User: The target is the immunity protein Imm1 from Actinokineospora alba.

Target sequence: MHVLTTTAPFGATLRTTDGGGVASELVVGIHDNRGALYYSDDTGSWYTHGPTPDDHGPVYAEVDFPDHSEIPAADIRAALTEYVHKQARPIGVTWKQDPFAG

Starting nanobody, numbered sequentially: QVQLQESGGGLVQAGGSLRLSCAASGTVSPLDPMGWYRQAPGKEREFVAAIRGSLATKYADSVKGRFTISRDNAKNTVYLQMNSLKPEDTAVYYCAVNVWRSSSGEETRYWGQGTQVTVSS

The predicted pose of the binder on its target:
Amino acid sequence: MHVLTTTAPFGATLRTTDGGGVASELVVGIHDNRGALYYSDDTGSWYTHGPTPDDHGPVYAEVDFPDHSEIPAADIRAALTEYVHKQARPIGVTWKQDPFAG
Amino acid sequence: QVQLQESGGGLVQAGGSLRLSCAASGTVSPLDPMGWYRQAPGKEREFVAAIRGSLATKYADSVKGRFTISRDNAKNTVYLQMNSLKPEDTAVYYCAVNVWRSSSGEETRYWGQGTQVTVSS
């Protein structure tokens, strides 16, 4: 028997706010047991750095992440919980800085 | 495929303001940068401003402090607020989006048709 563990690709954008506007942004992509994150605030932008080079640049629900960014979905869920509670860049995953803004 | 439609150009006196809009149709990711370029007659197209997501911005030195880029990801629309306009800002302004396809390593830039901005003294 072959068990299918597929779920539809999921993408979301979460934000925090402070006194006058958006303070941080977390872009999330998840499909099956894998995903990626992009985080931005006034100090810079980062995306997750996964264990596998050349992972074909993961795409989740039309959100296209850089090569080498894929991590386990369990780590994504833990990072989302941290982000919601701490309103800061999650520390439970490895990050690579995005050169676009910083 | 992505199509871009600019609006908001026109004729304005020096010191005035204009707001440009650019709506994208088709598949655009929040992580695909969108931005503005301009081309004056007889010159090469030059970078003005760009944004990735809703927070990460870049500006050409010549427009910093006068122009502000913003993005509404729900509408796939980018805006350029242009204040304290100078005759030197006269140009055709083009909207652009860079769509990166990670599976092939290919980056494709799509352009709008452009909107004329004319600043008179």

Expert: All structures and binding effects discussed here are computed, not measured in a laboratory.

User: What does S29T+P30G+R52T+L55F do to the nanobody?

Expert: Predicted binding is greatly reduced, and no reliable complex emerges. In the parent sequence, Arg52 forms a salt bridge with target Asp98 and rests against Tyr38 and Phe100, while Leu55 lies on target Val22, Ser24 and Glu25. Ser29 and Pro30 only graze the target. Losing the salt bridge may matter, but these simultaneous substitutions cannot be separated.

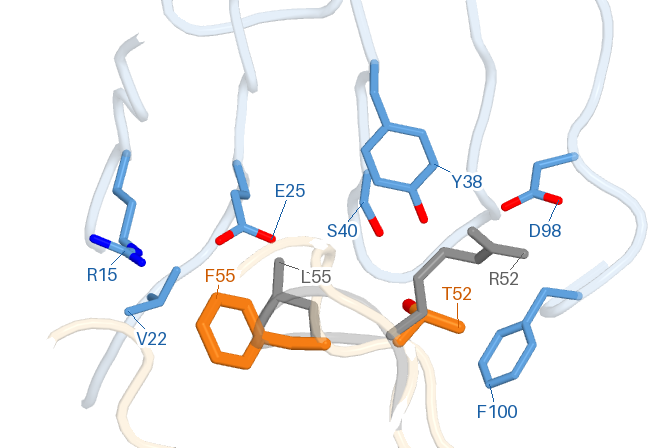
R52T and L55F are overlaid on the parent pose near target Val22, Glu25, Asp98 and Phe100, with old side chains gray, new ones orange and target residues blue. Only one of the repeated predictions is pictured each time, with dashes for its possible hydrogen bonds; some don't hold up in repeat predictions, and the text doesn't count them.

User: What about S102A, in CDR3?

Expert: It is predicted to be neutral and is not kept. Alanine still touches target Gly57 but loses serine's hydrogen bonds to that backbone and to Asp64, suggesting they contribute little. Binder Asp32 also comes near the like-charged Asp64.

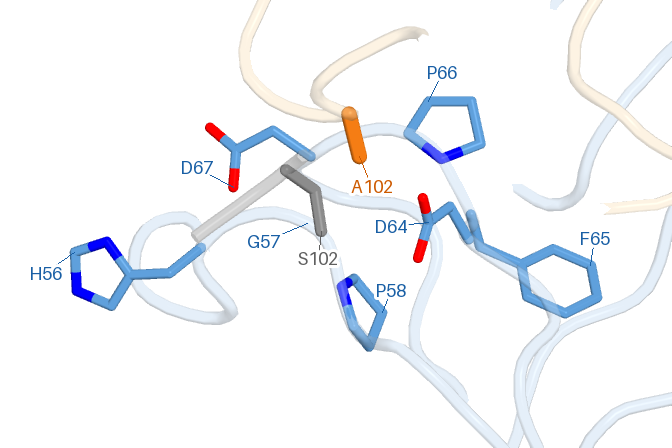
S102A is shown with target Gly57 and Asp64.

User: And W100L, in the same loop?

Expert: Predicted binding is improved, so this becomes the parent sequence. Tryptophan lies against target Pro66, whereas leucine only brushes Asp64, and binder Ser102 loses its hydrogen bond to Asp64. These contacts do not explain the gain.

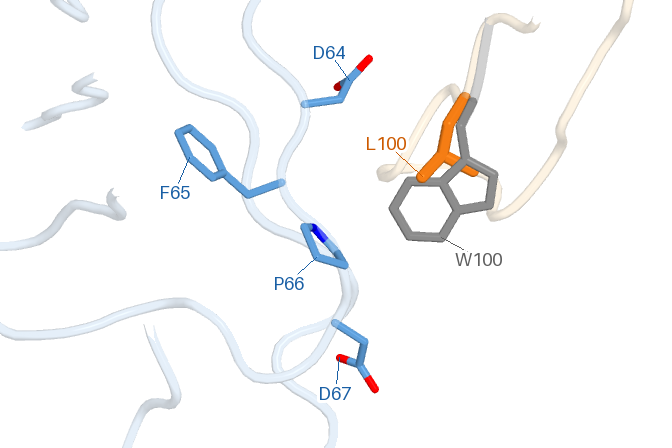
W100L is shown with target Asp64 and Pro66.

User: How does A56Y, in CDR2, fare?

Expert: It is predicted to be strongly deleterious, with no dependable binding geometry. Ala56 sits against target Phe100, probably with too little room for a large ring.

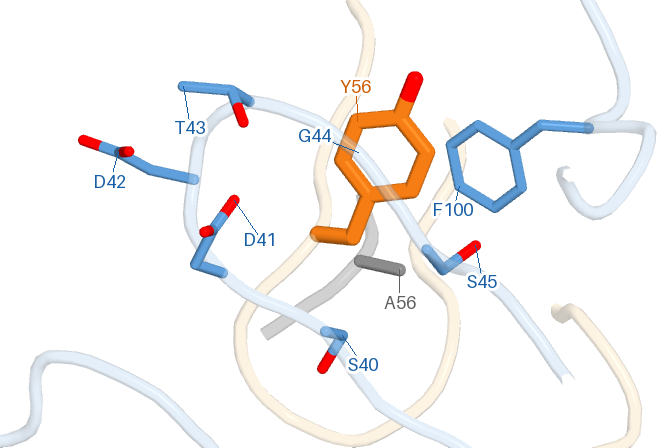
A56Y is shown with target Ser40, Ser45 and Phe100.

User: What happens with R52H?

Expert: Predicted binding falls sharply, and the nanobody cannot be placed with confidence. Besides pairing with target Asp98, Arg52 hydrogen-bonds to Tyr47 in the current parent. Histidine, shorter and mostly uncharged, probably cannot replace these interactions.

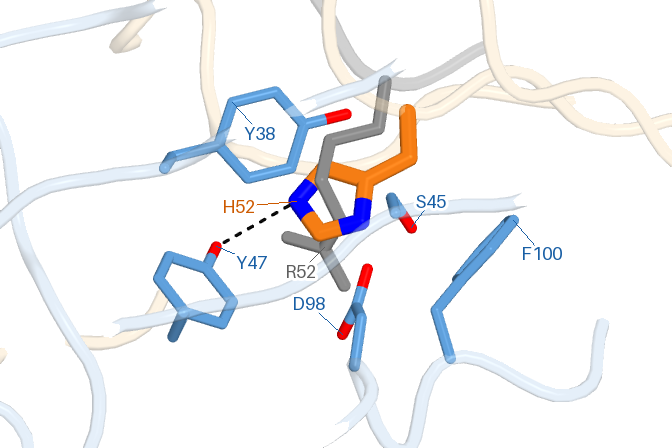
R52H is shown with target Tyr47, Asp98 and Phe100.

User: What about L31N, in CDR1?

Expert: This is predicted to be highly deleterious, leaving the pose uncertain. Leu31 nestles among target Val27, Tyr38, Val63 and Phe65, a hydrophobic patch that likely suits a polar amide poorly.

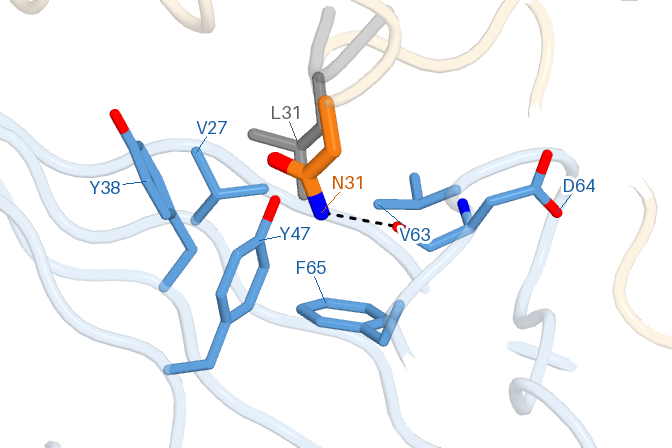
L31N is shown with target Val27, Tyr38, Val63 and Phe65.

User: What is the effect of A50M?

Expert: Predicted binding is essentially unchanged, and the parent sequence stays. Methionine contacts target Phe100 as alanine does, and binder Lys58 gains a hydrogen bond to that residue's backbone. A longer, flexible side chain appears to fit without adding much.

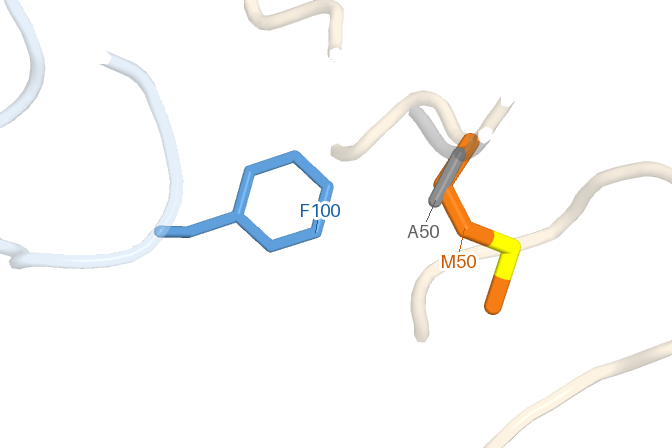
A50M is shown with target Phe100.

User: And R52T by itself?

Expert: Predicted binding is greatly reduced, with no credible pose. Threonine lacks arginine's charge toward target Asp98 and presumably its reach to Tyr38, Tyr47 and Phe100. This substitution could suffice to explain the first variant's result, though it does not clear the other three.

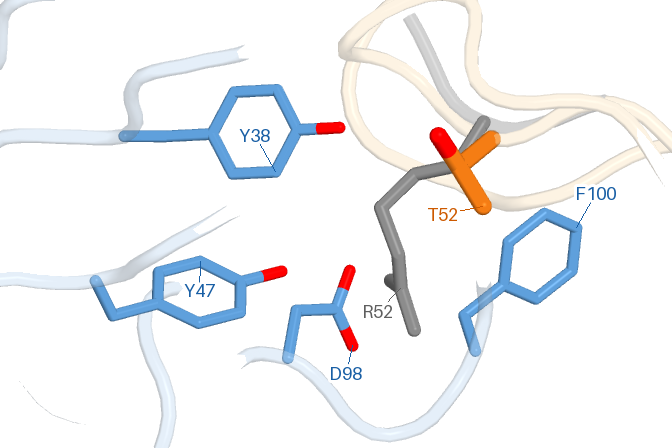
R52T is overlaid on the parent pose near target Tyr38, Tyr47, Asp98 and Phe100.

User: What does R52K do?

Expert: It is predicted to be beneficial and is carried forward. Lysine preserves the salt bridge to target Asp98, the hydrogen bond to Tyr47 and the contacts with Tyr38 and Phe100. Elsewhere, binder Lys58 gains a hydrogen bond to the target's Phe100 backbone, and Ser102 gains bonds to target Asp64. Position 52 seems to need a long, positive side chain, and the slimmer lysine may let the interface settle better.

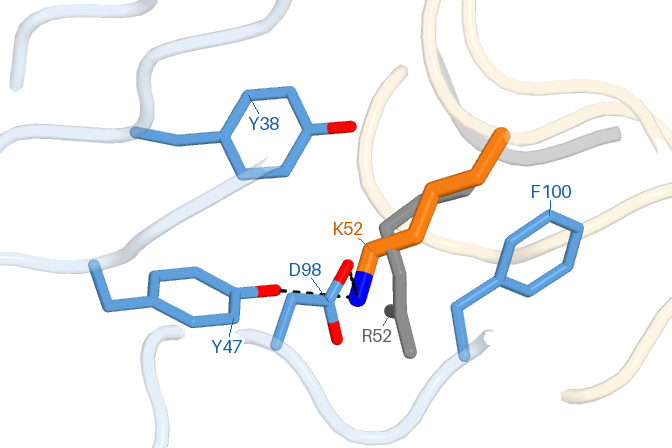
R52K is shown with target Tyr38, Tyr47, Asp98 and Phe100.

User: How about K58R?

Expert: The predicted effect is neutral, so lysine stays. Arginine still leans on target Phe100 but gives up contact with Ala101 and hydrogen bonds to the backbones of Phe100 and Gly102. Those bonds appear dispensable.

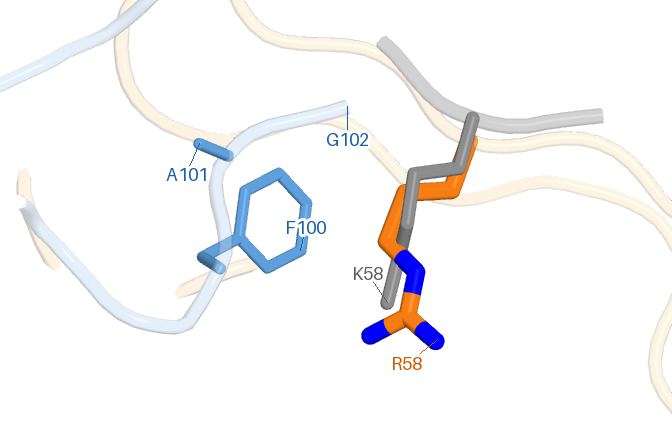
K58R is shown with target Phe100, Ala101 and Gly102.

User: What comes of L31F?

Expert: Predicted binding drops steeply, and no trustworthy complex forms. Leucine now touches target Tyr47 as well as Val27, Tyr38, Val63 and Phe65. Phenylalanine is hydrophobic too, but larger and flatter, so together with asparagine it suggests that both shape and nonpolar character count.

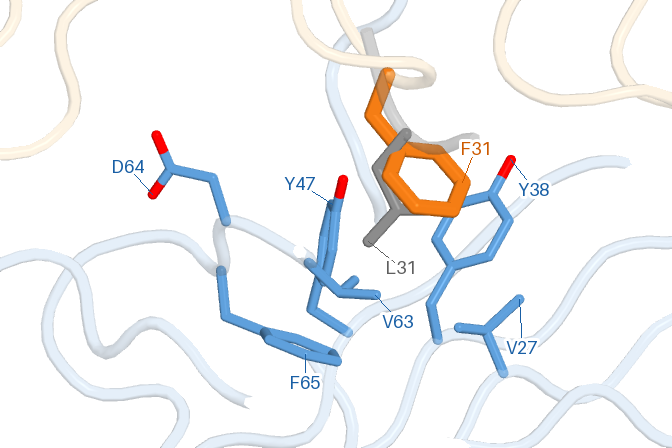
L31F is shown with target Val27, Tyr38, Tyr47, Val63 and Phe65.

User: And A56E?

Expert: This variant is predicted to be strongly deleterious. Glutamate keeps alanine's contact with target Phe100 and reaches Ala101, while binder Ser102 loses a hydrogen bond to target Asp64. Burying a charge may be costly, and since tyrosine also fares badly, the site seems to prefer a small residue.

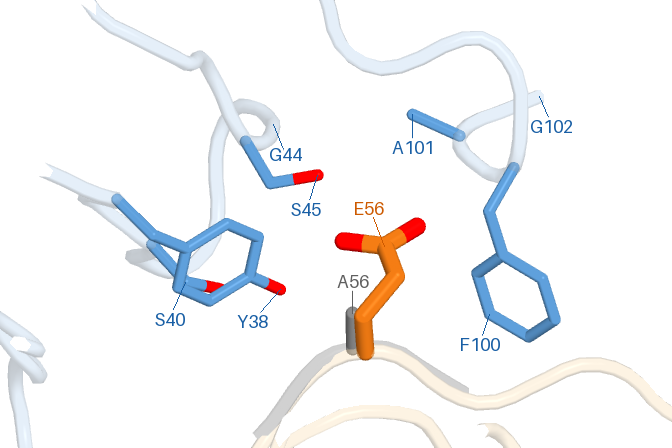
A56E is shown with target Phe100 and Ala101.

User: What about A50P?

Expert: Predicted binding is greatly reduced, without a well-defined pose. Alanine and methionine both sit comfortably against target Phe100, so size is an unlikely cause. Proline lacks a backbone NH and may distort the binder strand here.

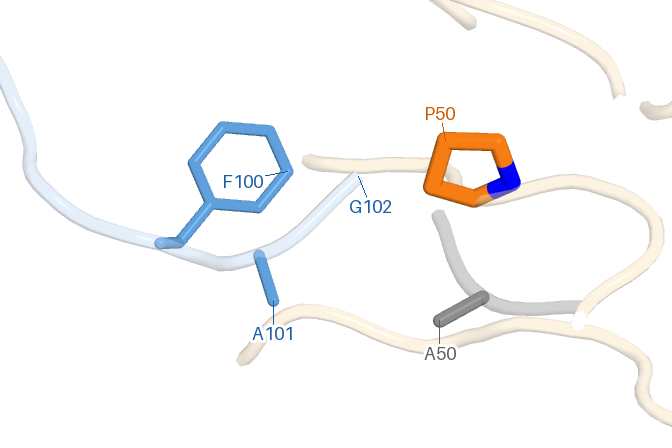
A50P is shown with target Phe100.

User: How does G53H, in CDR2, turn out?

Expert: It is predicted to be highly deleterious, and the binding mode becomes unclear. Gly53 only skims target Glu25. Histidine may crowd that surface or disfavor a loop shape that glycine permits.

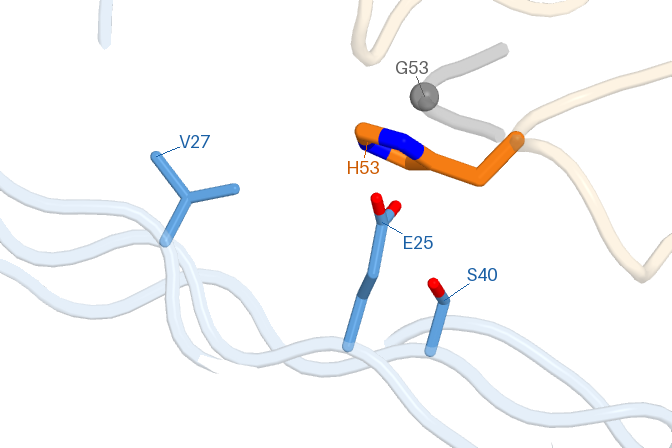
G53H is shown with target Glu25, Val27 and Ser40.

User: What does L55I+L100Y+S102A+S103L do?

Expert: Predicted binding is improved, and all four enter the parent sequence. Ile55 retains leucine's contacts with target Val22, Ser24, Glu25 and Ser40, and adds Asp41. Tyr100 lightly touches target Asp64 through Pro66, as leucine does, plus Asp67.

Ala102 loses serine's side-chain hydrogen bonds but keeps a backbone bond to target Asp64 and adds contact with Pro58. Leu103 rests on target His56 and Val59, where serine only grazes His56. Broader nonpolar contact may help, but no single substitution can take the credit.

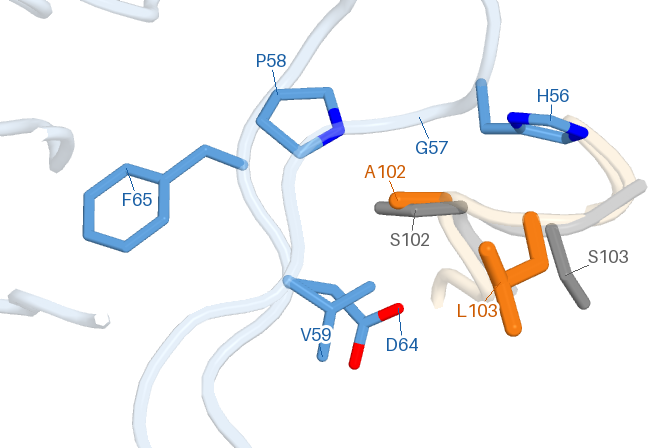
S102A and S103L are shown with target His56, Pro58, Val59 and Asp64.

User: And Y100F in the binder?

Expert: Predicted binding is greatly reduced, with no reliable pose, so tyrosine stays. Only a hydroxyl is removed, from a residue that just brushes target Asp64 through Asp67. Earlier parents manage with tryptophan or leucine, and the contacts do not explain this loss.

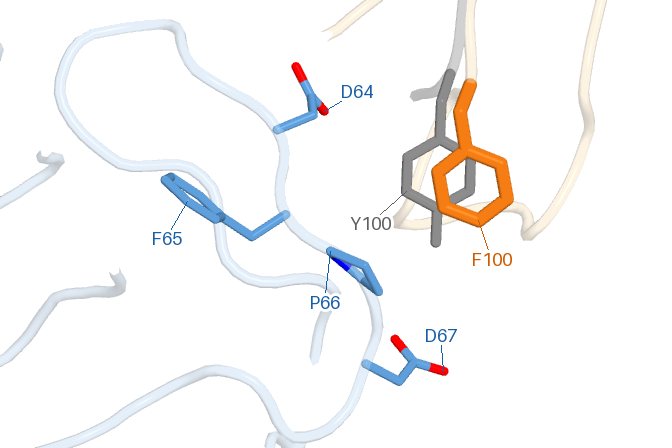
Y100F is overlaid on the parent pose near target Asp64, Phe65, Pro66 and Asp67.

User: Which design comes out best overall?

Expert: The one carrying R52K+L55I+W100Y+S102A+S103L. Its predicted binding is greatly improved over the start, and its interface is confidently modelled.

Final sequence: QVQLQESGGGLVQAGGSLRLSCAASGTVSPLDPMGWYRQAPGKEREFVAAIKGSIATKYADSVKGRFTISRDNAKNTVYLQMNSLKPEDTAVYYCAVNVYRALSGEETRYWGQGTQVTVSS

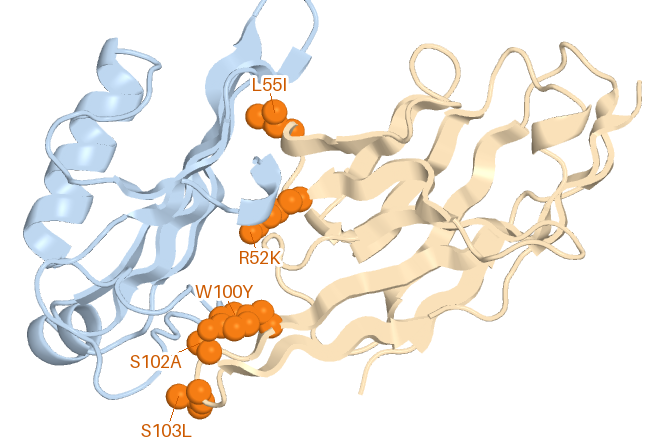
The final complex shows the target in pale blue, the binder in pale orange and side chains differing from the start as orange spheres.

User: What does this target want from a binder?

Expert: The predictions favor leucine at binder position 31, in the hydrophobic patch around target Val27, Tyr38 and Phe65, and a long positive side chain at 52, preferably lysine, to meet target Asp98 and Tyr47. Target Phe100 is surrounded by binder Pro33, Ala50, Lys52, Ala56 and Lys58. Position 56 appears best kept small, while 50 accepts methionine and 58 accepts arginine.

Along the target strand bearing Glu25, the favored design keeps Gly53 and the hydrogen-bonding Ser54, followed by Ile55. Its CDR3 sets Tyr100, Ala102 and Leu103 against target loop residues from His56 to Asp67, though these three and Ile55 show a predicted benefit only as a group.

The predictions argue against polar or aromatic replacements at 31, short uncharged residues at 52, bulky or acidic ones at 56, proline at 50, histidine at 53 and, in this final sequence, phenylalanine at binder position 100.